Side-chain replacements in an antibody Fv against a ferredoxin family protein

The starting design was an antibody Fv modelled against a ferredoxin family protein. All structures and binding outcomes here were computed, and none came from an experiment.

Target: MAKINKKFKLFIDEELCKGCNICVELCNLHVFDISPKINNKGYYIPVPERIEDCNGCQICELSCPELSLILEEIRL

Starting design: VH: QVQLVQSGAEVKKPGSSVKVSCKASGGTFRIYSLSWVRQAPGQGLEWMGSIFPIIGYINYAQKFQGRVTITADESTSTAYMELSSLRSEDTAVYYCARGPRGKSSHWGQGTLVTVSS VL: DIQMTQSPSSVSASVGDRVTITCRASQGIRRALNWYQQKPGKAPKLLIYAASRLHSGVPSRFSGSGSGTDFTLTISSLQPEDFATYYCQQSYNGSTFGQGTKVEIK

Structure prediction before any mutation:
Amino acid sequence: MAKINKKFKLFIDEELCKGCNICVELCNLHVFDISPKINNKGYYIPVPERIEDCNGCQICELSCPELSLILEEIRL
Amino acid sequence: QVQLVQSGAEVKKPGSSVKVSCKASGGTFRIYSLSWVRQAPGQGLEWMGSIFPIIGYINYAQKFQGRVTITADESTSTAYMELSSLRSEDTAVYYCARGPRGKSSHWGQGTLVTVSS
Amino acid sequence: DIQMTQSPSSVSASVGDRVTITCRASQGIRRALNWYQQKPGKAPKLLIYAASRLHSGVPSRFSGSGSGTDFTLTISSLQPEDFATYYCQQSYNGSTFGQGTKVEIK
Repeated sequence: MAKINKKFKLFIDEELCKGCNICVELCNLHVFDISPKINNKGYYIPVPERIEDCNGCQICELSCPELSLILEEIRL
Repeated sequence: QVQLVQSGAEVKKPGSSVKVSCKASGGTFRIYSLSWVRQAPGQGLEWMGSIFPIIGYINYAQKFQGRVTITADESTSTAYMELSSLRSEDTAVYYCARGPRGKSSHWGQGTLVTVSS
Repeated sequence: DIQMTQSPSSVSASVGDRVTITCRASQGIRRALNWYQQKPGKAPKLLIYAASRLHSGVPSRFSGSGSGTDFTLTISSLQPEDFATYYCQQSYNGSTFGQGTKVEIK
């Protein structure tokens, strides 16, 4: 029996993000790190360094006050 | 420093309900998830459910679906767990737990609920 | 729900021994696995999160490994204070604890 693991990618709109880190704090899968890179508005933004560990729960996307995250399933 | 303080021990009769509170202090309540975990005497840990207050999402363990209600009051930084239709096997210590990044690094002191006739 | 099967149920070991505890998930959980230590009458303490990451303040003799379905907690040199019950917990979909492993020191 073949088990198909779903894969995801995450887009973060760097121009909307204000670096609140709510997504980082809520992610049970530890997908995010904080980048040393500053966006154009001077905020440190999260990066999905371990996106391969994502389970697709969408909590990060739904909790973002700036609506700057989009989670998409990658179909193979 | 995050602290979780739970309501006191309770003795209940079969068929009744219990509501346990968990007050969080020393941190931002709305941005962390909070879990309820119980432990019957001499038994292991059993997850009951979790709440994500910032988006109002609640995830219940299948075993407790329909008997457990988890709520939160952000204005008082307090979470609640109510278990209905109590029976003797519900005798346990009930814990609340939370922490950043889905880690249960902070635990309440536990609330003993005893169900006896 | 995802079932978590922990083994052994108990182990009796001497100070200085290497102790290995395993945890198996009924389906793939990536690295979403935590390990806890619990002593009688106390709330659990977090040891390891994300399968292999050591929680702040936990001695380095504790380590975790694995991904997918098979996970291991290792105590490289057992100390007297390590007498406790250990639980794994998946956090991939909801949560589930293993049954626990009691470590007894003689």

Residues are numbered sequentially along each chain, not by an antibody convention.

The heavy chain met a largely hydrophobic, helical surface. Heavy I31 and I54 lay against target I22, heavy F52 against target I59, and heavy I55 against target I59, L62 and S63. Heavy R101 hydrogen-bonded to target E25, H30 and F32. On the more polar side, light R30 bonded to the backbone of target K6, E52 and C54, and light R31 formed a salt bridge with target D53. Light Y49 and A50 flanked target H30, and light Y92 rested on target L29 and N55.

1. Heavy I55K/Y57Q gave a far poorer predicted binder than the start, and the complex could not be placed reliably. In CDR-H2, I55 had covered target I59, L62 and S63, while Y57 grazed target I59. Putting charged and polar groups on that nonpolar patch probably hurt, though the two replacements were not separated.

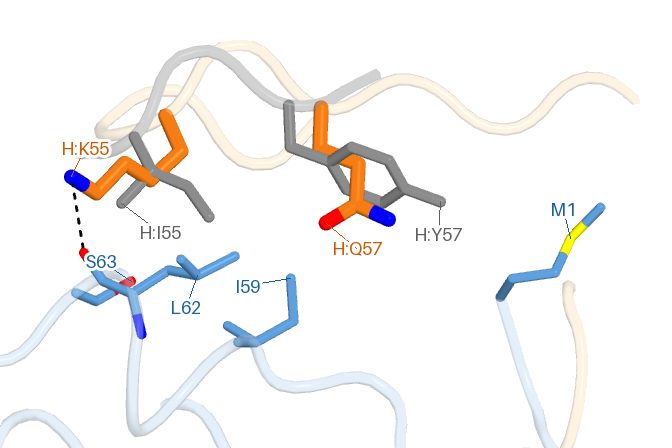
Heavy I55K/Y57Q near target I59, L62 and S63, with old side chains gray, new ones orange and target residues blue. Only one of the repeated predictions is pictured each time, with dashes for its possible hydrogen bonds; only those that persist from model to model count as bonds in the text.

2. Heavy T28S left predicted binding about the same. Neither threonine nor serine at this CDR-H1 position kept any lasting contact with the target, so losing a methyl group had little to disturb.

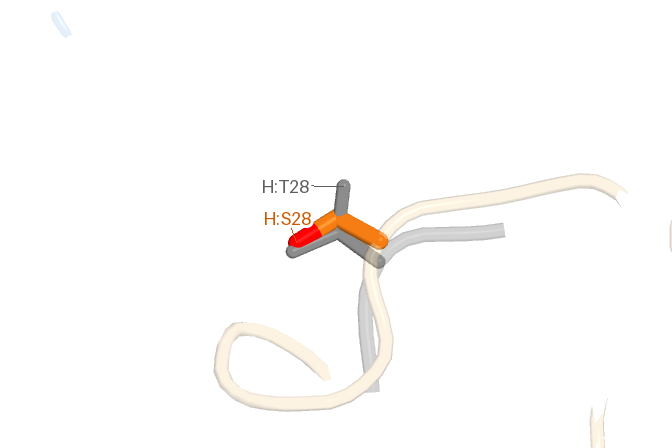
Heavy T28S, with no target residue near enough to draw.

3. With light Y92E, the design was expected to be a weaker binder, and its pose became uncertain. The CDR-L3 tyrosine had lain against target L29 and N55, with its backbone bonded to N55. Glutamate presumably could not supply the broad surface of the ring.

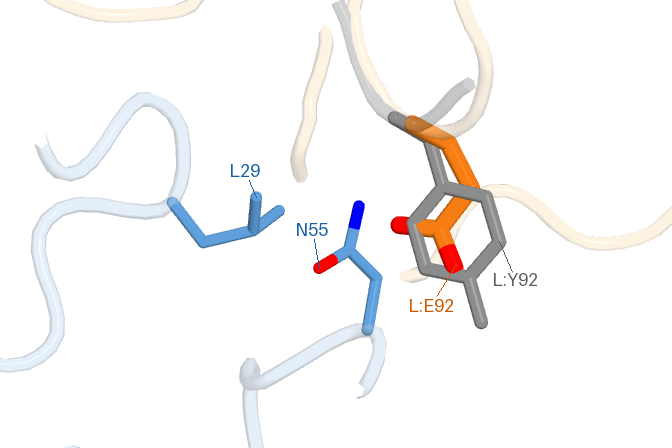
Light Y92E laid onto the earlier design's pose, beside target L29 and N55.

4. Light Y92V also made a poorer predicted binder, again without a dependable pose. Valine is nonpolar but short, which suggested that size or ring shape mattered beside target L29 and N55, and that glutamate's charge was not the whole explanation.

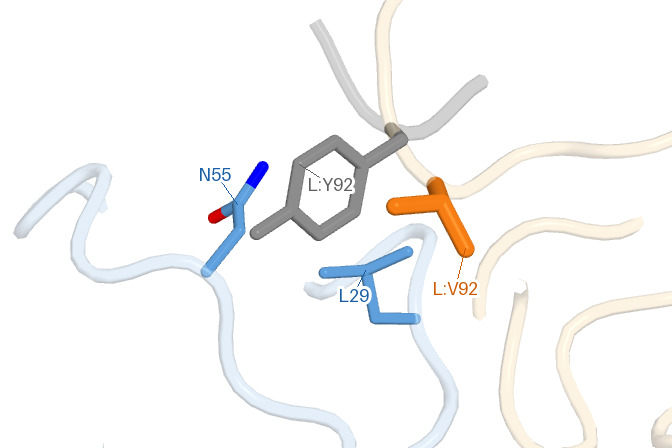
Light Y92V with target L29 and N55.

5. Light S91T made no appreciable difference to predicted binding. The CDR-L3 serine had only brushed target N28 and L29. Threonine hydrogen-bonded to the backbone of N28, and heavy F52 reached target L26, but these additions brought no clear benefit.

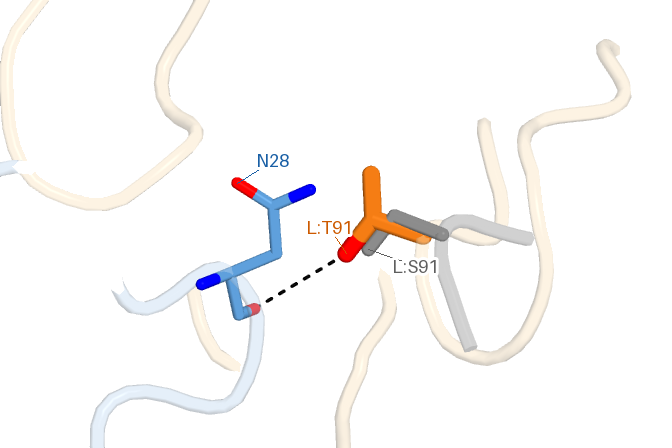
Light S91T with target N28.

6. Heavy K103Y was expected to bind about as well as the start. In CDR-H3, tyrosine settled against target H30, which lysine had only skimmed, and heavy G102 gained a backbone bond to target N28. Heavy R101, however, lost its contacts with target V24 and F32, so gains and losses may have cancelled.

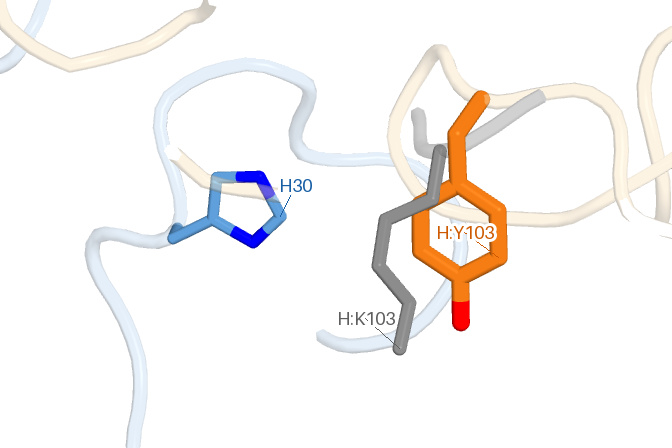
Heavy K103Y with target H30.

7. Heavy P100R/light R30H left the prediction essentially level. The new CDR-H3 arginine formed a salt bridge with target E25, which proline had hardly reached. In CDR-L1, histidine exchanged three backbone partners, target K6, E52 and C54, for a hydrogen bond to target D53. Heavy I31 and Y32 also lost contact with target I22 and E25, respectively, possibly offsetting the salt bridge.

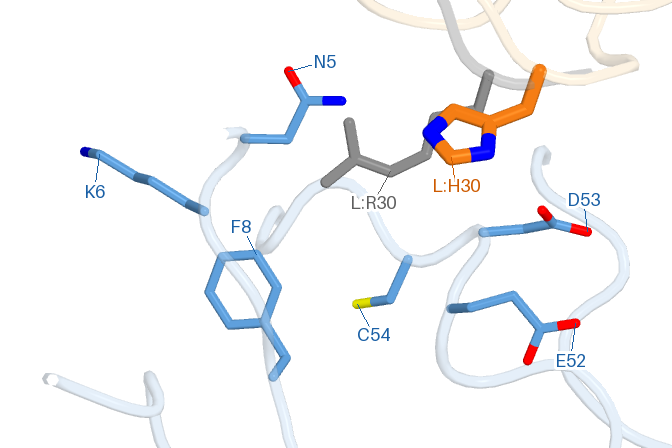
Light R30H with target N5, K6, E52, D53 and C54.

8. Predicted binding was about unchanged by light G28D. Neither residue at this CDR-L1 position engaged the target consistently, and added contact between light R31 and target D53 made no evident difference.

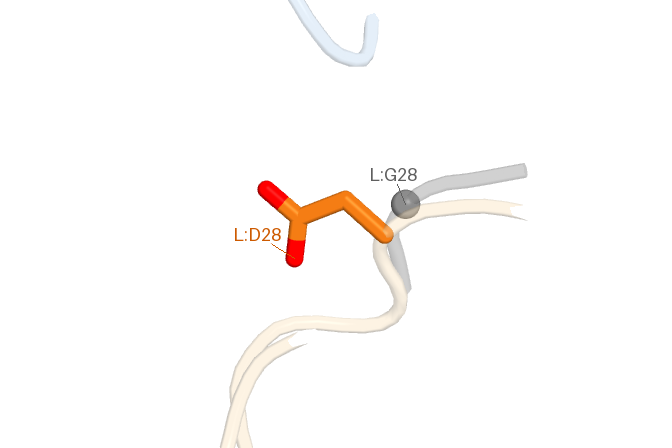
Light G28D, with no target residue within drawing range.

9. Heavy R30A/light Y92L produced a poorer predicted binder with no trustworthy pose. Heavy R30 had made no persistent target contact, whereas light Y92 had covered target L29 and N55. Given designs 3 and 4, losing the tyrosine was the likelier cause, although leucine was not tried alone.

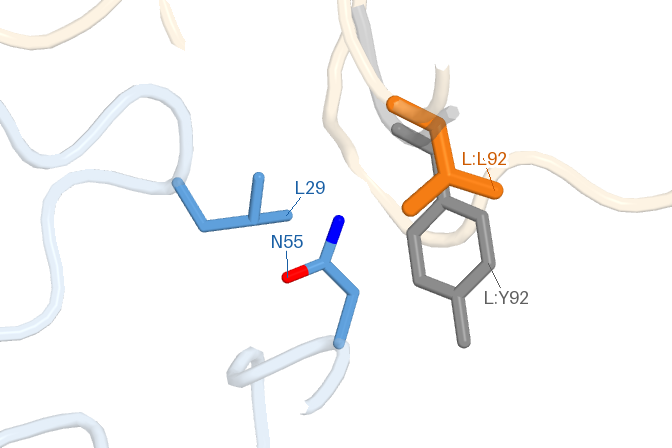
Light Y92L with target L29 and N55.

10. Light S91L was a better predicted binder than the start and became the best design so far. Leucine fitted against target N28, plausibly filling space that serine and threonine left open. Heavy F52 reached target L26 and heavy G102 bonded to target N28, though both contacts had appeared before without benefit. Light R30 lost its bond to target C54.

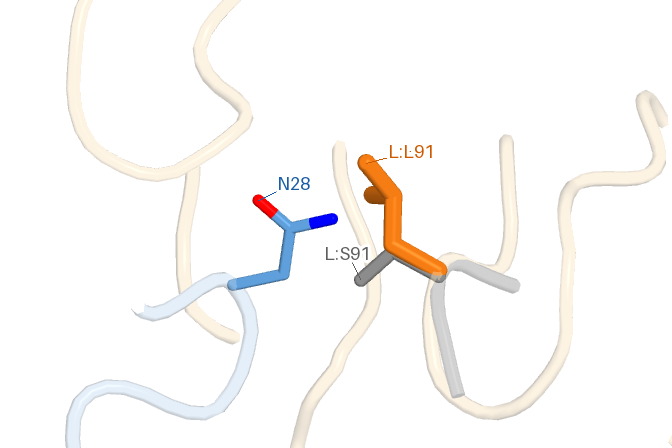
Light S91L with target N28.

11. Heavy I54L/light L91F was expected to be a much weaker binder than design 10. The CDR-H2 residue shifted from target I22 to S63, while phenylalanine kept leucine's contact with target N28. Leaving I22 or fitting a rigid ring beside N28 could have been costly, but the contacts did not settle which.

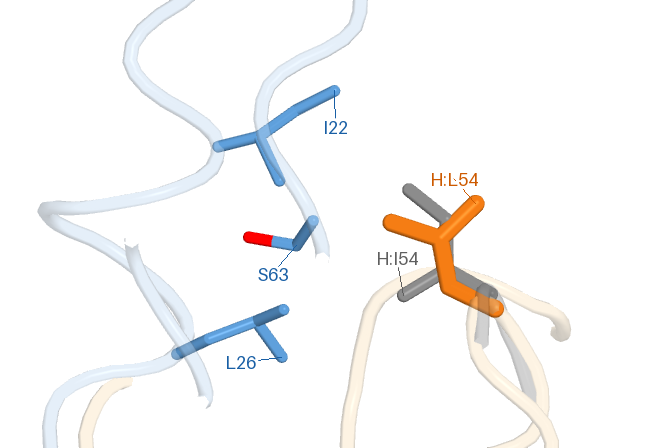
Heavy I54L with target I22, L26 and S63.

12. Heavy I31V, also made on design 10, scarcely altered predicted binding. In that complex the CDR-H1 isoleucine only grazed target E25 and L26, and the shorter valine did the same.

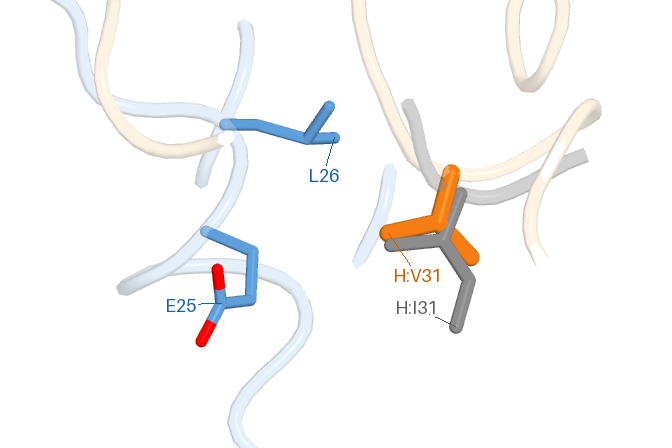
Heavy I31V with target E25 and L26.

13. Heavy Y57R/P100R gave a better predicted binder than design 10 and was carried forward with light L91. R57 traded the tyrosine's contact with target I59 for a hydrogen bond to the backbone of target C57. R100 lay along target E25 and formed a salt bridge, as in design 7. Both long, positive side chains found polar partners, apparently outweighing the loss of the heavy F52 contact with target L26 and the heavy G102 bond to target N28. Neither replacement was tested alone.

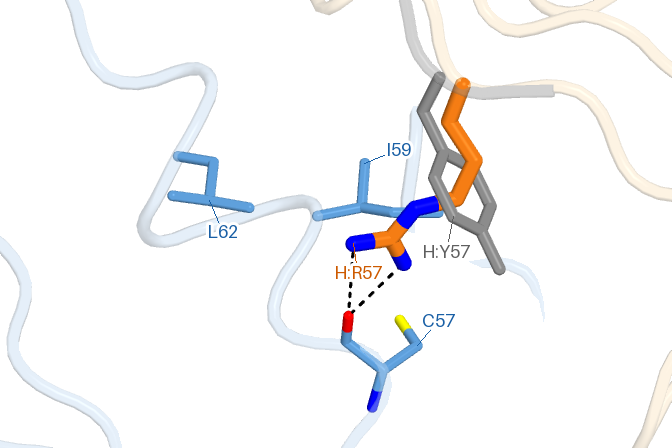
Heavy Y57R with target C57, I59 and L62.

14. Adding light R30N made an expected stronger binder than design 13, and this became the best design so far. Arginine had bonded to the backbone of target K6 and E52. Asparagine kept the contact with target D53 and hydrogen-bonded to its backbone and to target N5. A compact amide, able to donate and accept hydrogen bonds, may have suited this site better than a long, flexible cation.

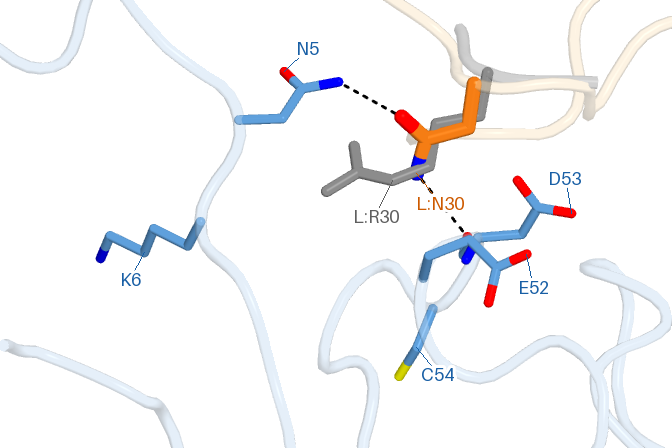
Light R30N with target N5, K6, E52, D53 and C54.

15. Heavy I31V, now made on design 14, again left predicted binding about level. This time isoleucine lay against target I22, and valine preserved the contact, so the extra carbon seemed dispensable.

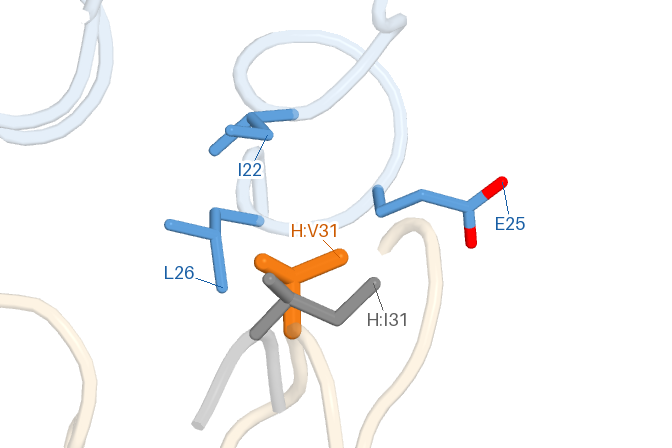
Heavy I31V with target I22, E25 and L26.

16. The reversion light L91S was a far poorer predicted binder than design 14. Serine again only brushed target N28 and L29, and renewed contact between light Y92 and target L29 did not compensate. With design 10, this isolated leucine's contribution and supported the idea that it filled space against N28.

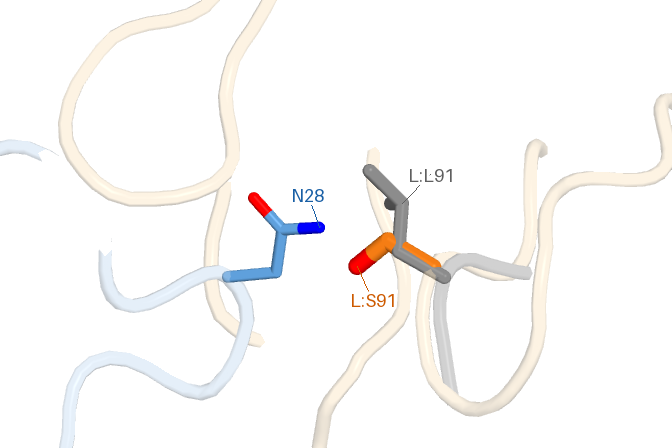
Light L91S with target N28.

17. Light Y49R was expected to be a weaker binder than design 14. The framework tyrosine had rested against target H30. Arginine hydrogen-bonded to H30 instead, as did light R53, while heavy R101 lost its bond to the backbone of target F32. The histidine seemed better served by an aromatic neighbour, and extra positive charge near target R50 may also have been unfavorable.

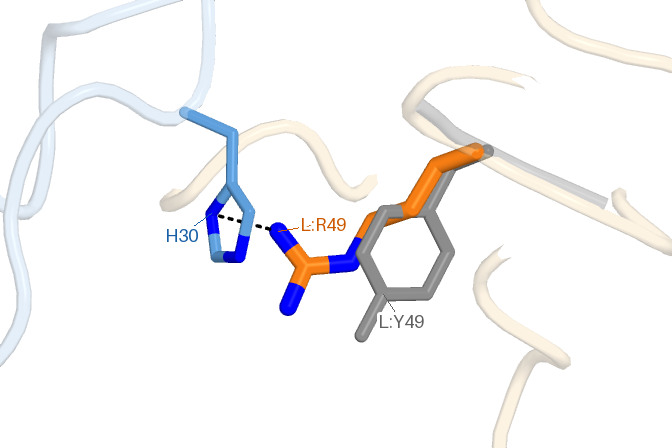
Light Y49R with target H30.

Design 14 was the best overall, carrying heavy Y57R/P100R and light R30N/S91L. It was a far better predicted binder than the start, with a confidently modelled interface.

Final design: VH: QVQLVQSGAEVKKPGSSVKVSCKASGGTFRIYSLSWVRQAPGQGLEWMGSIFPIIGRINYAQKFQGRVTITADESTSTAYMELSSLRSEDTAVYYCARGRRGKSSHWGQGTLVTVSS VL: DIQMTQSPSSVSASVGDRVTITCRASQGINRALNWYQQKPGKAPKLLIYAASRLHSGVPSRFSGSGSGTDFTLTISSLQPEDFATYYCQQLYNGSTFGQGTKVEIK

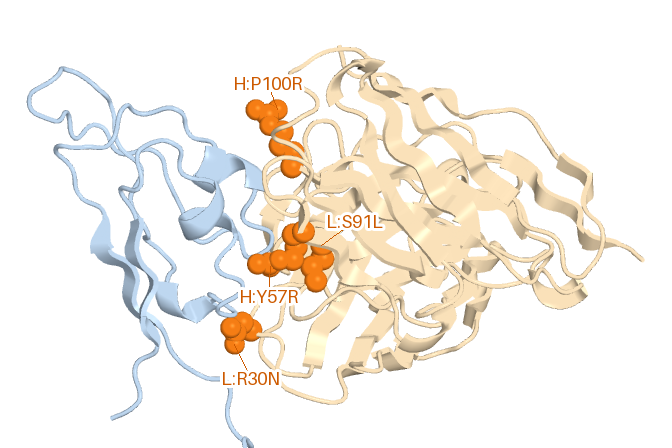
The whole final complex, with the target pale blue, the binder pale orange and side chains that differ from the start as orange spheres.

Against this target, the predictions favored nonpolar cover for target I22, I59 and L62, supplied by heavy F52, I54 and I55 and by isoleucine or valine at heavy 31. They favored leucine at light 91 against target N28, and tyrosines at light 92 and 49 against target N55 and H30. Polar groups did best with specific partners: light N30 with target N5 and D53, and the heavy R57/R100 pair with the target C57 backbone and E25. Heavy R101, bonded to the backbone of target E25 and F32, and light R31, salt-bridged to target E52 and D53, also carried the modelled interface but were never varied.

The predictions argued against serine at light 91, glutamate or valine at light 92, and arginine at light 49. Heavy I55K/Y57Q, heavy I54L/light L91F and heavy R30A/light Y92L were disfavored as pairs. Replacements at heavy 28 and light 28, which had no lasting target contact when varied, offered little, and an extra hydrogen bond did not by itself ensure stronger predicted binding.